The target is the divalent-cation tolerance protein CutA from Thermomonosporaceae.

Target sequence: MTDHVQVSTAAPTREAAVELLNSAVKARLAAGGQVTGPAVTAFWHLGEFGNGEEWAVTLKTTKDRYPELEAHLIEAHPWDNPEVSFTPLGGSAAYLDWVTRATS

Starting nanobody, numbered sequentially along the chain: QVQLVESGGGLVQAGGSLRLSCAASRSTFPLYLMGWYRQAPGKQRELVADITEGGKTNYADSVKGRFTIARDNAKNTAYLQMNSLKPEDTAVYYCNARRDKYSEKMLWGQGTQVTVSS

Here is the predicted structure of the unmutated complex.
């Protein structure tokens, strides 16, 4: 299995999303990432369908750093139950080596 | 921690109006959901109205057409305009909130008494 992961969370405002991104990168828990959005969300509220907006945060890190990144994101997050999820990250060797060095 | 601060309750004659306010202190982000529940003596706490950060509203049948909920996301404050009040609207009104749609945890205010006299 790969030693690198892509990590996802989401935030209620662009400013909150940027704060999560910057804090993770400044702490060297993630090598880098992006904020994208606004993203349309869909939900049911007491039998009524509705839409909302969120800002997605995508981060790159190593499997070894992920537990600390997860804890950091949950602690810093404005929500009680934020998404903090990951998928394996494959890629070019030079790019993945950079991810490792940036989180060391 | 986010704290909910309610105001605007009191005594009013039947047919009158009141406006409740609920401010979410110590929050720099709009809460997902803000609203009111009410509890009359000897009864279960029941939903009155709520509103999402995107403006989607929900009302109990008993207040629909008489009460209007609104919010100011910049102030993290919700307002409940209560018109055409009836004695059966008498209750303690509790502001409530949810920080996000992914958790069922609810935050509660201290409650404010609304009394409608006949």
């Amino acid at each position: 299995m790969t030693d690198h992961v892509q990590v996802s969370t989401a935030a209620p405002t662009r400013e909150a999303a940027v704060e999560l991104l910057n804090s993770a990168v400044k702490a060297r828990l993630a090598a880098g990432g992006q904020v994208t959005g606004p993203a349309v969300t869909a939900f049911w509220h007491l039998g009524e369908f509705g839409n909302g907006e969120e800002w997605a945060v995508t981060l790159k890190t190593t499997k070894d750093r992920y537990p600390e990144l997860e804890a950091h994101l949950i602690e810093a997050h404005p929500w009680d139950n934020p998404e903090v999820s990951f998928t394996p990250l494959g890629g070019s060797a030079a790019y993945l080596d950079w991810v490792t060095r940036a989180t060391s | 921690q986010v704290q909910l601060v309610e105001s605007g309750g009191g005594l009013v004659q039947a047919g009158g109006s009141l406006r409740l306010s609920c401010a979410a202190s110590r929050s720099t982000f709009p809460l997902y959901l803000m609203g009111w529940y009410r509890q009359a003596p000897g009864k279960q706490r029941e939903l009155v109205a709520d509103i999402t950060e995107g403006g989607k509203t929900n009302y109990a049948d008993s207040v629909k057409g008489r009460f209007t909920i609104a919010r100011d996301n910049a102030k993290n404050t919700a307002y409940l305009q209560m018109n055409s009040l009836k004695p059966e609207d008498t209750a303690v009104y509790y502001c409530n909130a949810r920080r996000d749609k992914y958790s069922e945890k609810m935050l509660w205010g201290q409650g404010t008494q609304v009394t409608v006299s006949s």

Every structure here is modelled, and every change in binding is a computational model's score of a predicted interface, not a measurement.

Trial 1 makes two mutations to the starting nanobody, which serves as the first working design: aspartate 50 to arginine and arginine 99 to aspartate. Asp50, in CDR2, hydrogen-bonds to the target's His45 and rests against it. Arg99, in CDR3, forms a salt bridge with the target's Asp80; its side chain also hydrogen-bonds to the backbone of Pro78, and its own backbone to Trp79. The pair is predicted to be unfavorable for binding, and the working design stays as it was. The model does not settle on a placement for either new side chain. A likely problem is charge: an aspartate at 99 would face the target's Asp80 with a like charge instead of an opposite one.

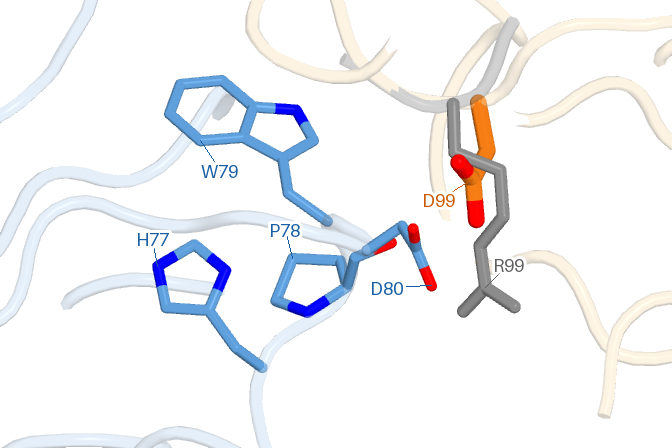
Arginine 99 to aspartate, with the old side chain in gray, the new one in orange and the target's His77, Pro78, Trp79 and Asp80 in blue. The close-ups each come from a single predicted structure, whose polar contacts are dashed; only those that persist from model to model count as bonds in the text.

Trial 2 changes tyrosine 32 to asparagine and tyrosine 102 to phenylalanine. Tyr32, in CDR1, only grazes the target's Phe43 and His45. Tyr102, in CDR3, does much more: it hydrogen-bonds to Glu54, lies against Glu54, Trp79 and Asn81, and makes a backbone hydrogen bond to Asn81. The double variant's predicted grip on the target is much looser than before, so neither mutation is kept. No reliable position emerges for the new residues. Phenylalanine keeps the ring but lacks the hydroxyl, so the side-chain bond to Glu54 is probably lost; the share owed to position 32 is unknown.

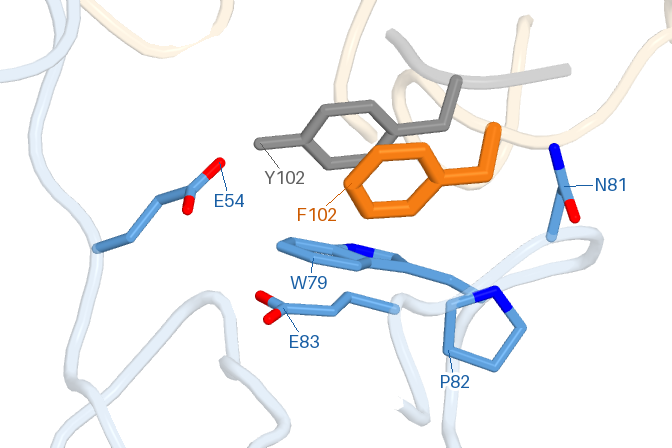
Tyrosine 102 to phenylalanine, laid onto the earlier design's pose, with the target's Glu54, Trp79, Asn81, Pro82 and Glu83.

Trial 3 brings together tyrosine 32 to asparagine, aspartate 50 to phenylalanine and glutamate 53 to valine. Tyr32 and Asp50 have the contacts already described, while Glu53, in CDR2, has only a light brush with the target's Gly52 and Glu53. The three mutations together appear to impair predicted binding to the target, and the working design is unchanged. The new contacts are too uncertain to read. One plausible cost is that phenylalanine, being nonpolar, cannot replace the hydrogen bond from Asp50 to His45, but the trial does not separate the three effects.

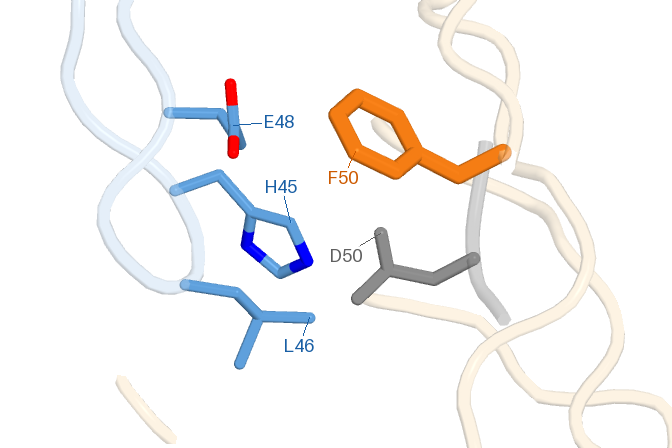
Aspartate 50 to phenylalanine, with the target's His45, Leu46 and Glu48.

Trial 4 changes phenylalanine 29 to tyrosine, glycine 54 to asparagine and lysine 101 to proline. Phe29, in CDR1, sits against the target's Pro12, Ala16 and Pro78. Gly54, in CDR2, has no lasting contact. Lys101, in CDR3, hydrogen-bonds to Thr41 and forms a salt bridge with Glu54. Predicted binding strength for the triple variant seems higher than for the working design, and all three mutations are carried forward.

Tyr29 now lies against Thr13, Ala16 and Pro78 and hydrogen-bonds to Glu19. Asn54 lightly meets the target's Asn51. Pro101 nestles against Phe43 and His45, with a backbone hydrogen bond to His45. Nearby, Tyr32 gains packing on His45, and Arg98 on His45 and Leu46; in exchange, Leu33 and Asp50 lose their contacts with His45, and Lys56 its packing against Glu48. The added hydroxyl at 29 probably helps by giving Glu19 a polar partner, though no single mutation can take the credit.

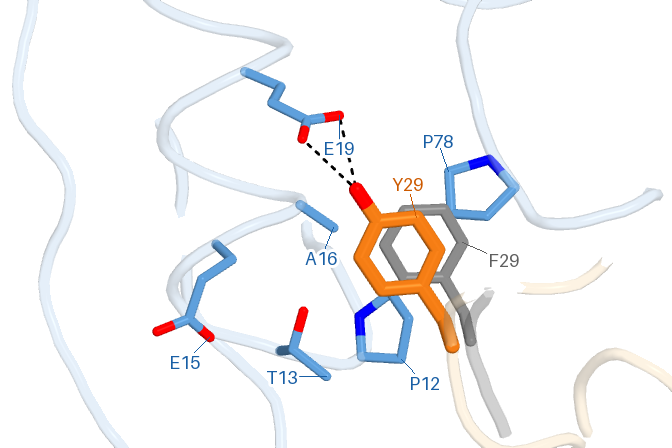
Phenylalanine 29 to tyrosine, with the target's Pro12, Thr13, Glu15, Ala16, Glu19 and Pro78.

Trial 5 tests tyrosine 29 to arginine, proline 101 to threonine and lysine 105 to threonine. Tyr29 and Pro101 hold the contacts they have just gained, and Lys105, in CDR3, sits against the target's Asp80 in a salt bridge. Given these three mutations, the model would expect binding that is greatly diminished, and none is adopted. It offers no dependable new contacts. Arginine gives up the aromatic ring that lies against Ala16 and Pro78, which may be part of the loss.

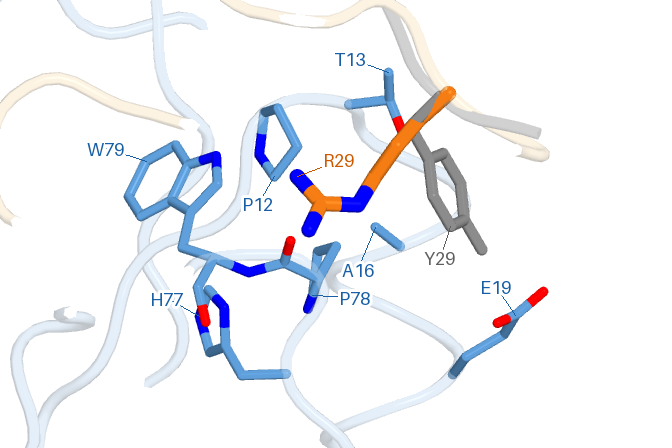
Tyrosine 29 to arginine, laid onto the earlier design's pose, with the target's Pro12, Thr13, Ala16, Glu19, His77, Pro78 and Trp79.

Trial 6 pairs glutamate 53 to proline with tyrosine 102 to proline. Glu53 still has only its slight contact with Gly52 and Glu53 of the target. Tyr102 now touches Phe43 as well as Glu54, Trp79 and Asn81, and keeps its hydrogen bonds to Glu54 and, through its backbone, to Asn81. The pair is predicted to be strongly unfavorable for binding, and the working design stands. Where the two prolines would sit is unclear. Proline has neither an aromatic ring nor a hydroxyl, so it probably cannot do the work of Tyr102's side chain.

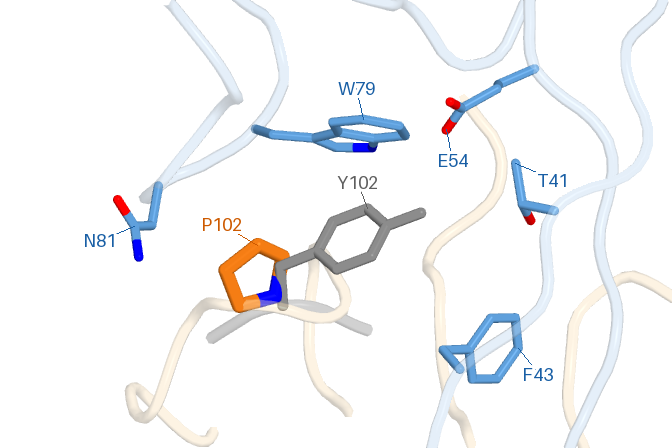
Tyrosine 102 to proline, with the target's Thr41, Phe43, Glu54, Trp79 and Asn81.

Trial 7 replaces three tyrosines: 29 with glycine, 32 with methionine and 102 with serine. In the working design, Tyr29 reaches Thr13, Ala16, Pro78 and Glu19, Tyr32 covers Phe43 and His45, and Tyr102 spans Phe43, Glu54, Trp79 and Asn81. The triple variant's predicted grip on the target is far looser than before, and the tyrosines remain. The model gives no trustworthy arrangement for the replacements. Each mutation removes an aromatic ring from the interface, a likely reason for the drop, though the trial cannot say which ring matters most.

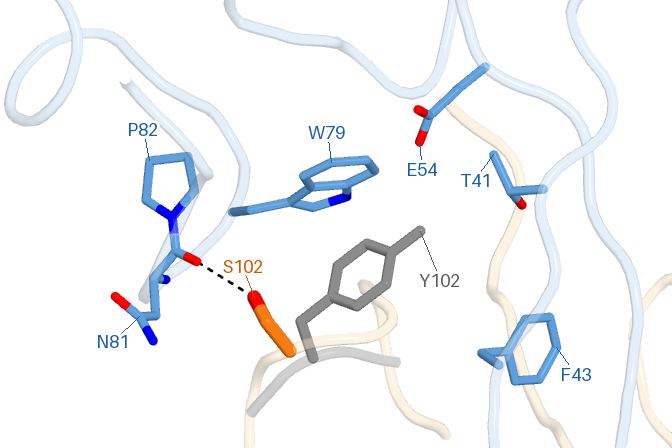
Tyrosine 102 to serine, with the target's Thr41, Phe43, Glu54, Trp79, Asn81 and Pro82.

Trial 8 combines tyrosine 32 to leucine, arginine 99 to valine and proline 101 to alanine. Tyr32 and Pro101 both lie against the target's Phe43 and His45, while Arg99 keeps its salt bridge with Asp80 and its hydrogen bonds to Pro78 and Trp79. Together the mutations appear to impair predicted binding to the target severely, and they are dropped. The new side chains have no well-defined contacts. Valine carries no charge, so the salt bridge with Asp80 cannot survive; this probably contributes, alongside whatever the other two changes cost.

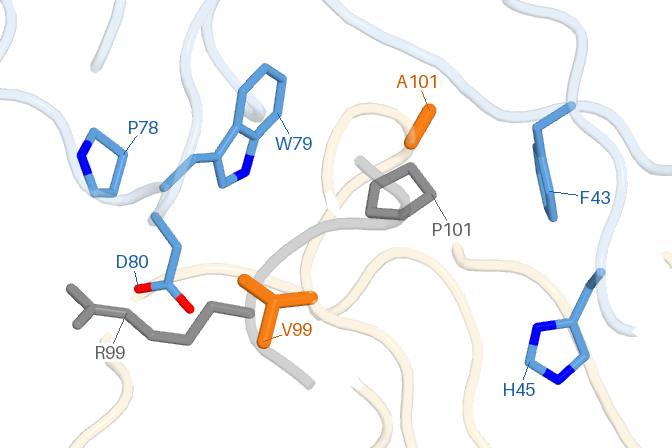
Arginine 99 to valine and proline 101 to alanine, with the target's Phe43, His45, Pro78, Trp79 and Asp80.

Trial 9 changes asparagine 58 to lysine, glutamate 104 to aspartate and methionine 106 to glutamine. Asn58 is in CDR2 and the other two are in CDR3; none has a lasting contact with the target in the working design. Predicted binding strength for this variant seems higher than for the working design, which now takes in all three mutations. Lys58 forms a salt bridge with the target's Glu48, whereas Asp104 and Gln106 still make no steady contact. Arg98 loses its packing on His45, and Pro101 its backbone hydrogen bond there. The attraction between Lys58 and Glu48 is the likeliest source of the gain, but it is not tested alone.

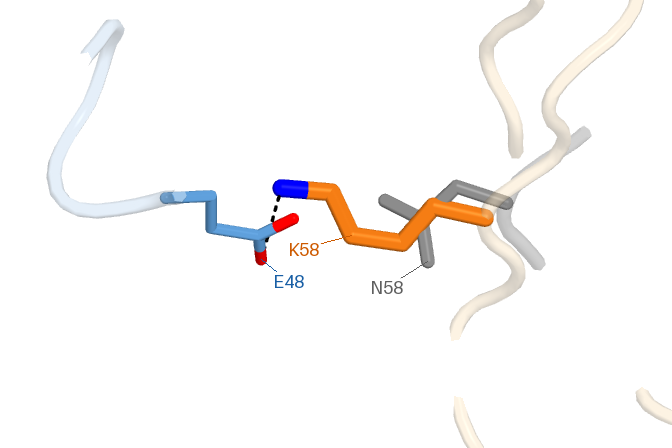
Asparagine 58 to lysine, with the target's Glu48.

Trial 10 tests arginine 98 to valine and aspartate 100 to phenylalanine, both in CDR3. Arg98 lies against the target's Leu46. Asp100 rests on Trp79, and its side chain hydrogen-bonds to the backbone of Asp80 and Asn81, despite the like charge of Asp80 close by. Given the two mutations, the model would expect binding that is greatly diminished, and the working design does not change. Neither replacement finds a clear place. The side chain of phenylalanine cannot form the hydrogen bonds that Asp100 makes, which may explain much of the loss.

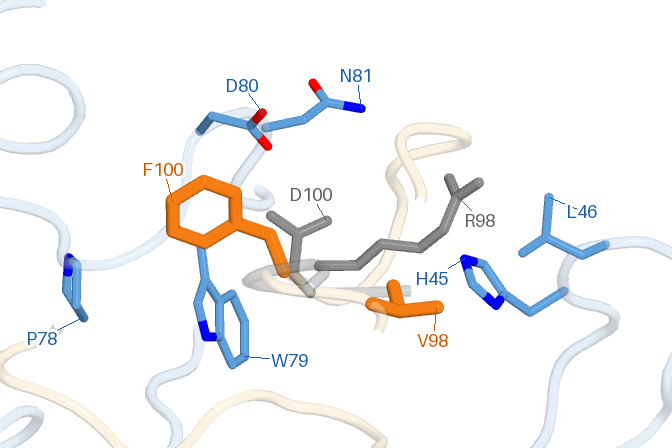
Aspartate 100 to phenylalanine and arginine 98 to valine, with the target's His45, Leu46, Pro78, Trp79, Asp80 and Asn81.

Trial 11 alters three CDR3 residues: arginine 99 to tryptophan, aspartate 100 to serine and tyrosine 102 to leucine. Between them, the old residues supply the salt bridge to Asp80, the side-chain hydrogen bonds to the backbone of Pro78, Asp80 and Asn81, and Tyr102's bond to Glu54. The set is predicted to be highly unfavorable for binding, and all three original residues stay. The model cannot place the new side chains with any assurance. Tryptophan is uncharged and leucine nonpolar, so important polar contacts are probably lost, but their separate costs remain unknown.

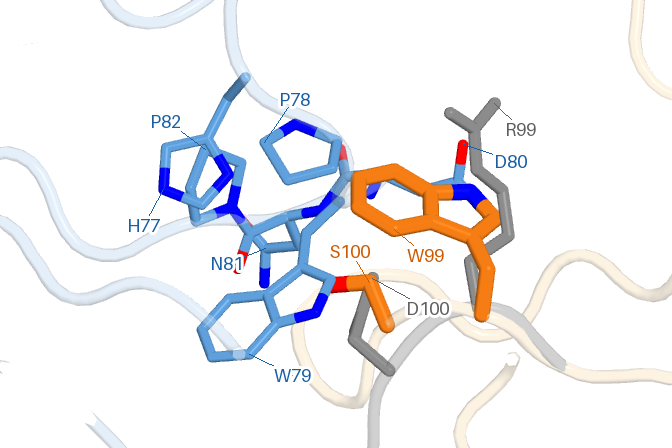
Arginine 99 to tryptophan and aspartate 100 to serine, laid onto the earlier design's pose, with the target's His77, Pro78, Trp79, Asp80, Asn81 and Pro82.

Trial 12 swaps glutamate 53 for lysine and lysine 105 for glutamine. Glu53 still only skims the target's Gly52 and Glu53, and Lys105 holds its salt bridge with Asp80. The double variant's predicted grip on the target is no tighter or looser than before, and the working design keeps its original residues. Lys53 gains a side-chain hydrogen bond to the backbone of Pro12. Gln105 still touches Asp80 but, being uncharged, gives up the salt bridge, and Arg99 loses its hydrogen bond to Pro78. These gains and losses may roughly cancel.

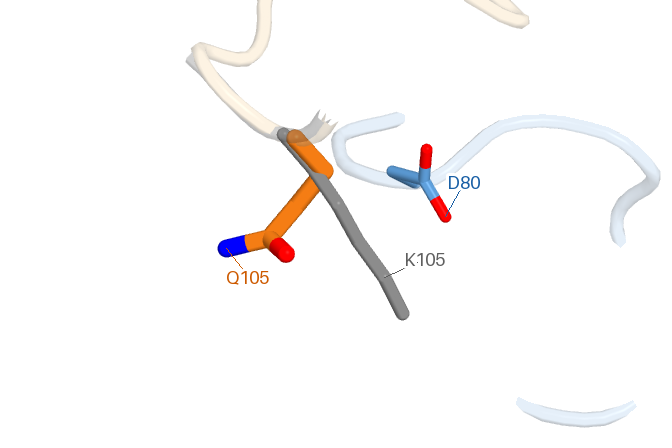
Lysine 105 to glutamine, with the target's Asp80.

Trial 13 changes leucine 31 to isoleucine, in CDR1, and arginine 98 to alanine, in CDR3. Leu31 has no steady contact with the target; Arg98 lies against Leu46. The pair appears to improve predicted binding to the target, and both mutations join the working design. Ile31 still makes no lasting contact, and Ala98 only brushes His45. The gains lie elsewhere: Pro30 meets Thr13, Ser103 makes a backbone hydrogen bond to His45, and Asp104 reaches Leu46. Tyr29 loses its touch on Thr13, and Arg99 its backbone bond to Trp79. The smaller alanine may leave room for neighboring residues to approach, but the contacts do not settle which mutation helps.

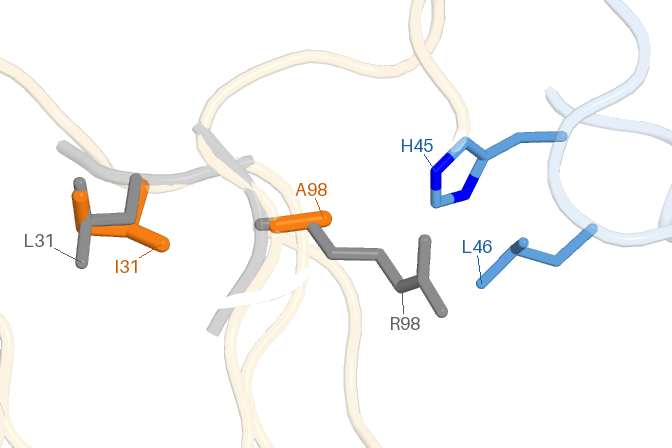
Arginine 98 to alanine and leucine 31 to isoleucine, with the target's His45 and Leu46.

Trial 14 exchanges asparagine 54 for aspartate and aspartate 100 for asparagine. The side chain of Asn54 now hydrogen-bonds to the backbone of the target's Asn51, and Asp100 retains its contact with Trp79 and its bonds to the backbone of Asp80 and Asn81. Predicted binding strength for the double variant seems lower than for the working design, which is left alone. Asp54 merely grazes Asn51. Asn100 keeps Trp79 and the bond to Asp80 but loses the one to Asn81, while Ser103 gains a contact with Asp80. The loss of two hydrogen bonds probably outweighs any relief from removing the like charge near Asp80.

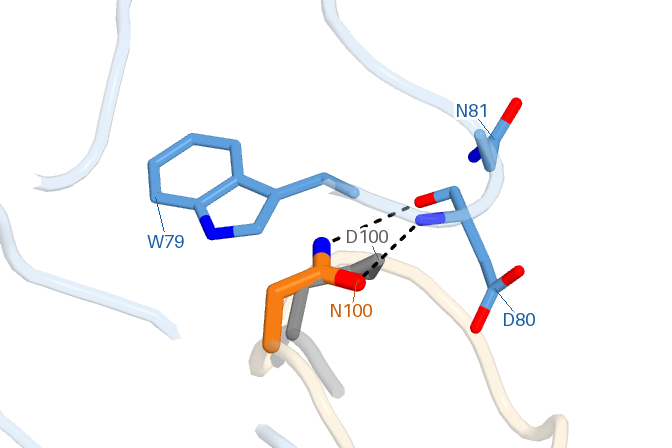
Aspartate 100 to asparagine, with the target's Trp79, Asp80 and Asn81.

Trial 15 introduces leucine 33 to valine, serine 103 to glutamine and lysine 105 to arginine. Leu33, in CDR1, has marginal contact with the target's His45 and Leu46. Ser103 offers its backbone hydrogen bond to His45, and Lys105 sits against Asp80. Given these mutations, the model would expect binding that is much diminished, so they are set aside. No firm contacts can be assigned to the variant. Arginine preserves the positive charge at 105, so charge loss is not the explanation; the larger glutamine at 103 may fit poorly, but that is only a possibility.

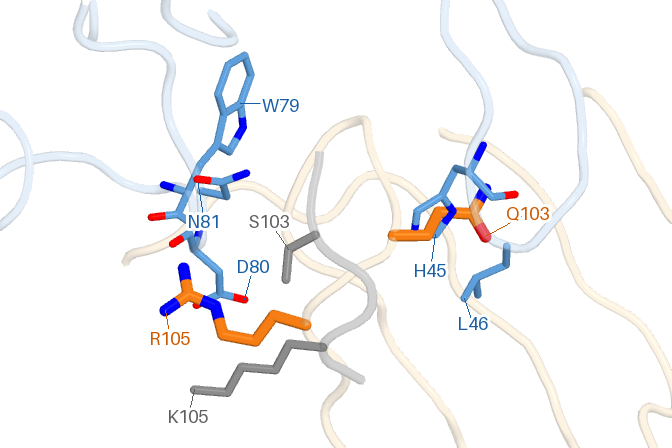
Serine 103 to glutamine and lysine 105 to arginine, laid onto the earlier design's pose, with the target's His45, Leu46, Trp79, Asp80 and Asn81.

Trial 16 changes tyrosine 29 to methionine, proline 30 to glutamate and glutamine 106 to phenylalanine. Tyr29 lies against Ala16 and Pro78 and bonds to Glu19, Pro30 meets Thr13, and Gln106 now touches Leu46. The combination is predicted to be unfavorable for binding, and the working design is retained. Met29 has no steady contact. Glu30 meets Pro12 and Thr13, Phe106 stays on Leu46, and Arg99 regains its backbone bond to Trp79. Methionine has neither the ring nor the hydroxyl of tyrosine, so the empty spot at 29 is the likeliest weakness.

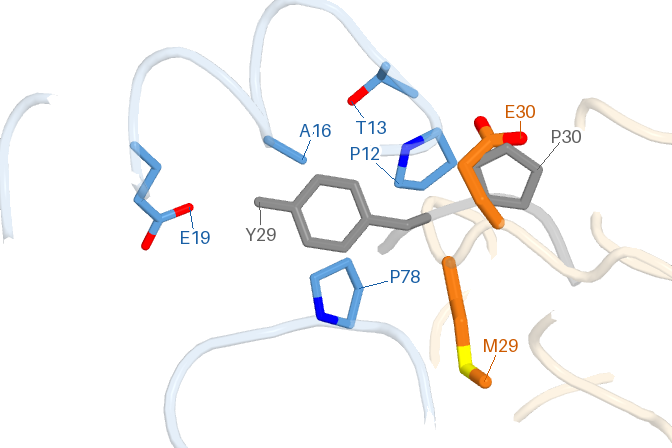
Tyrosine 29 to methionine and proline 30 to glutamate, with the target's Pro12, Thr13, Ala16, Glu19 and Pro78.

The best design overall is the working design left by trial 13. It combines the mutations of trials 4, 9 and 13, and its predicted binding is far better than the starting nanobody's, on an interface modelled with moderate confidence.

Final nanobody sequence: QVQLVESGGGLVQAGGSLRLSCAASRSTYPIYLMGWYRQAPGKQRELVADITENGKTKYADSVKGRFTIARDNAKNTAYLQMNSLKPEDTAVYYCNAARDPYSDKQLWGQGTQVTVSS

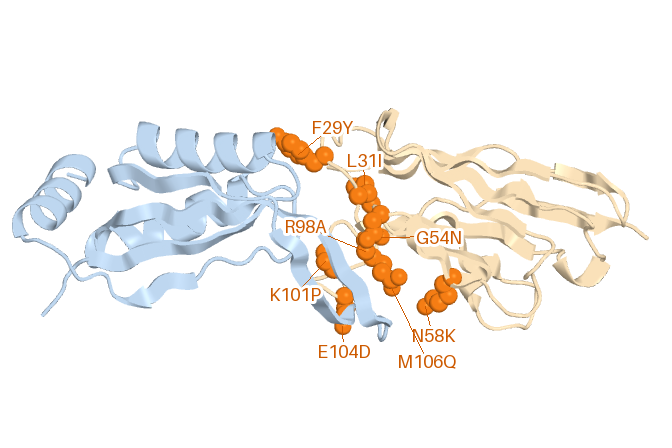
The whole final complex, with the target in pale blue, the binder in pale orange and the side chains that differ from the start as orange spheres.

For this target, the predictions favor a binder built around CDR3. Position 102 wants tyrosine, whose ring meets Phe43 and Trp79 and whose hydroxyl can serve Glu54; every replacement tried there, even phenylalanine, comes with a large predicted loss. Position 99 wants arginine to pair with Asp80, and neither a negative nor an uncharged side chain does well. Position 100 favors aspartate for its bonds to the target's backbone, even beside Asp80. All these replacements were tried in combinations, so their individual costs are uncertain.

In CDR1, tyrosine suits position 29, where its ring lies against Ala16 and Pro78 and it can bond to Glu19; arginine, glycine and methionine all appear in weaker variants. Tyrosine also looks worth keeping at 32, against Phe43 and His45. In CDR2, lysine at 58 offers a charge opposite to Glu48, and asparagine at 54 can bond to the backbone of Asn51.

Proline at 101 and alanine at 98 belong to improved combinations, though neither is proven alone. Position 105 seems more forgiving, since glutamine there, paired with lysine at 53, leaves predicted binding level. The main things to avoid are stripping the aromatic rings from 29, 32 and 102, placing a negative charge at 99 opposite Asp80, and giving up the polar side chain at 100.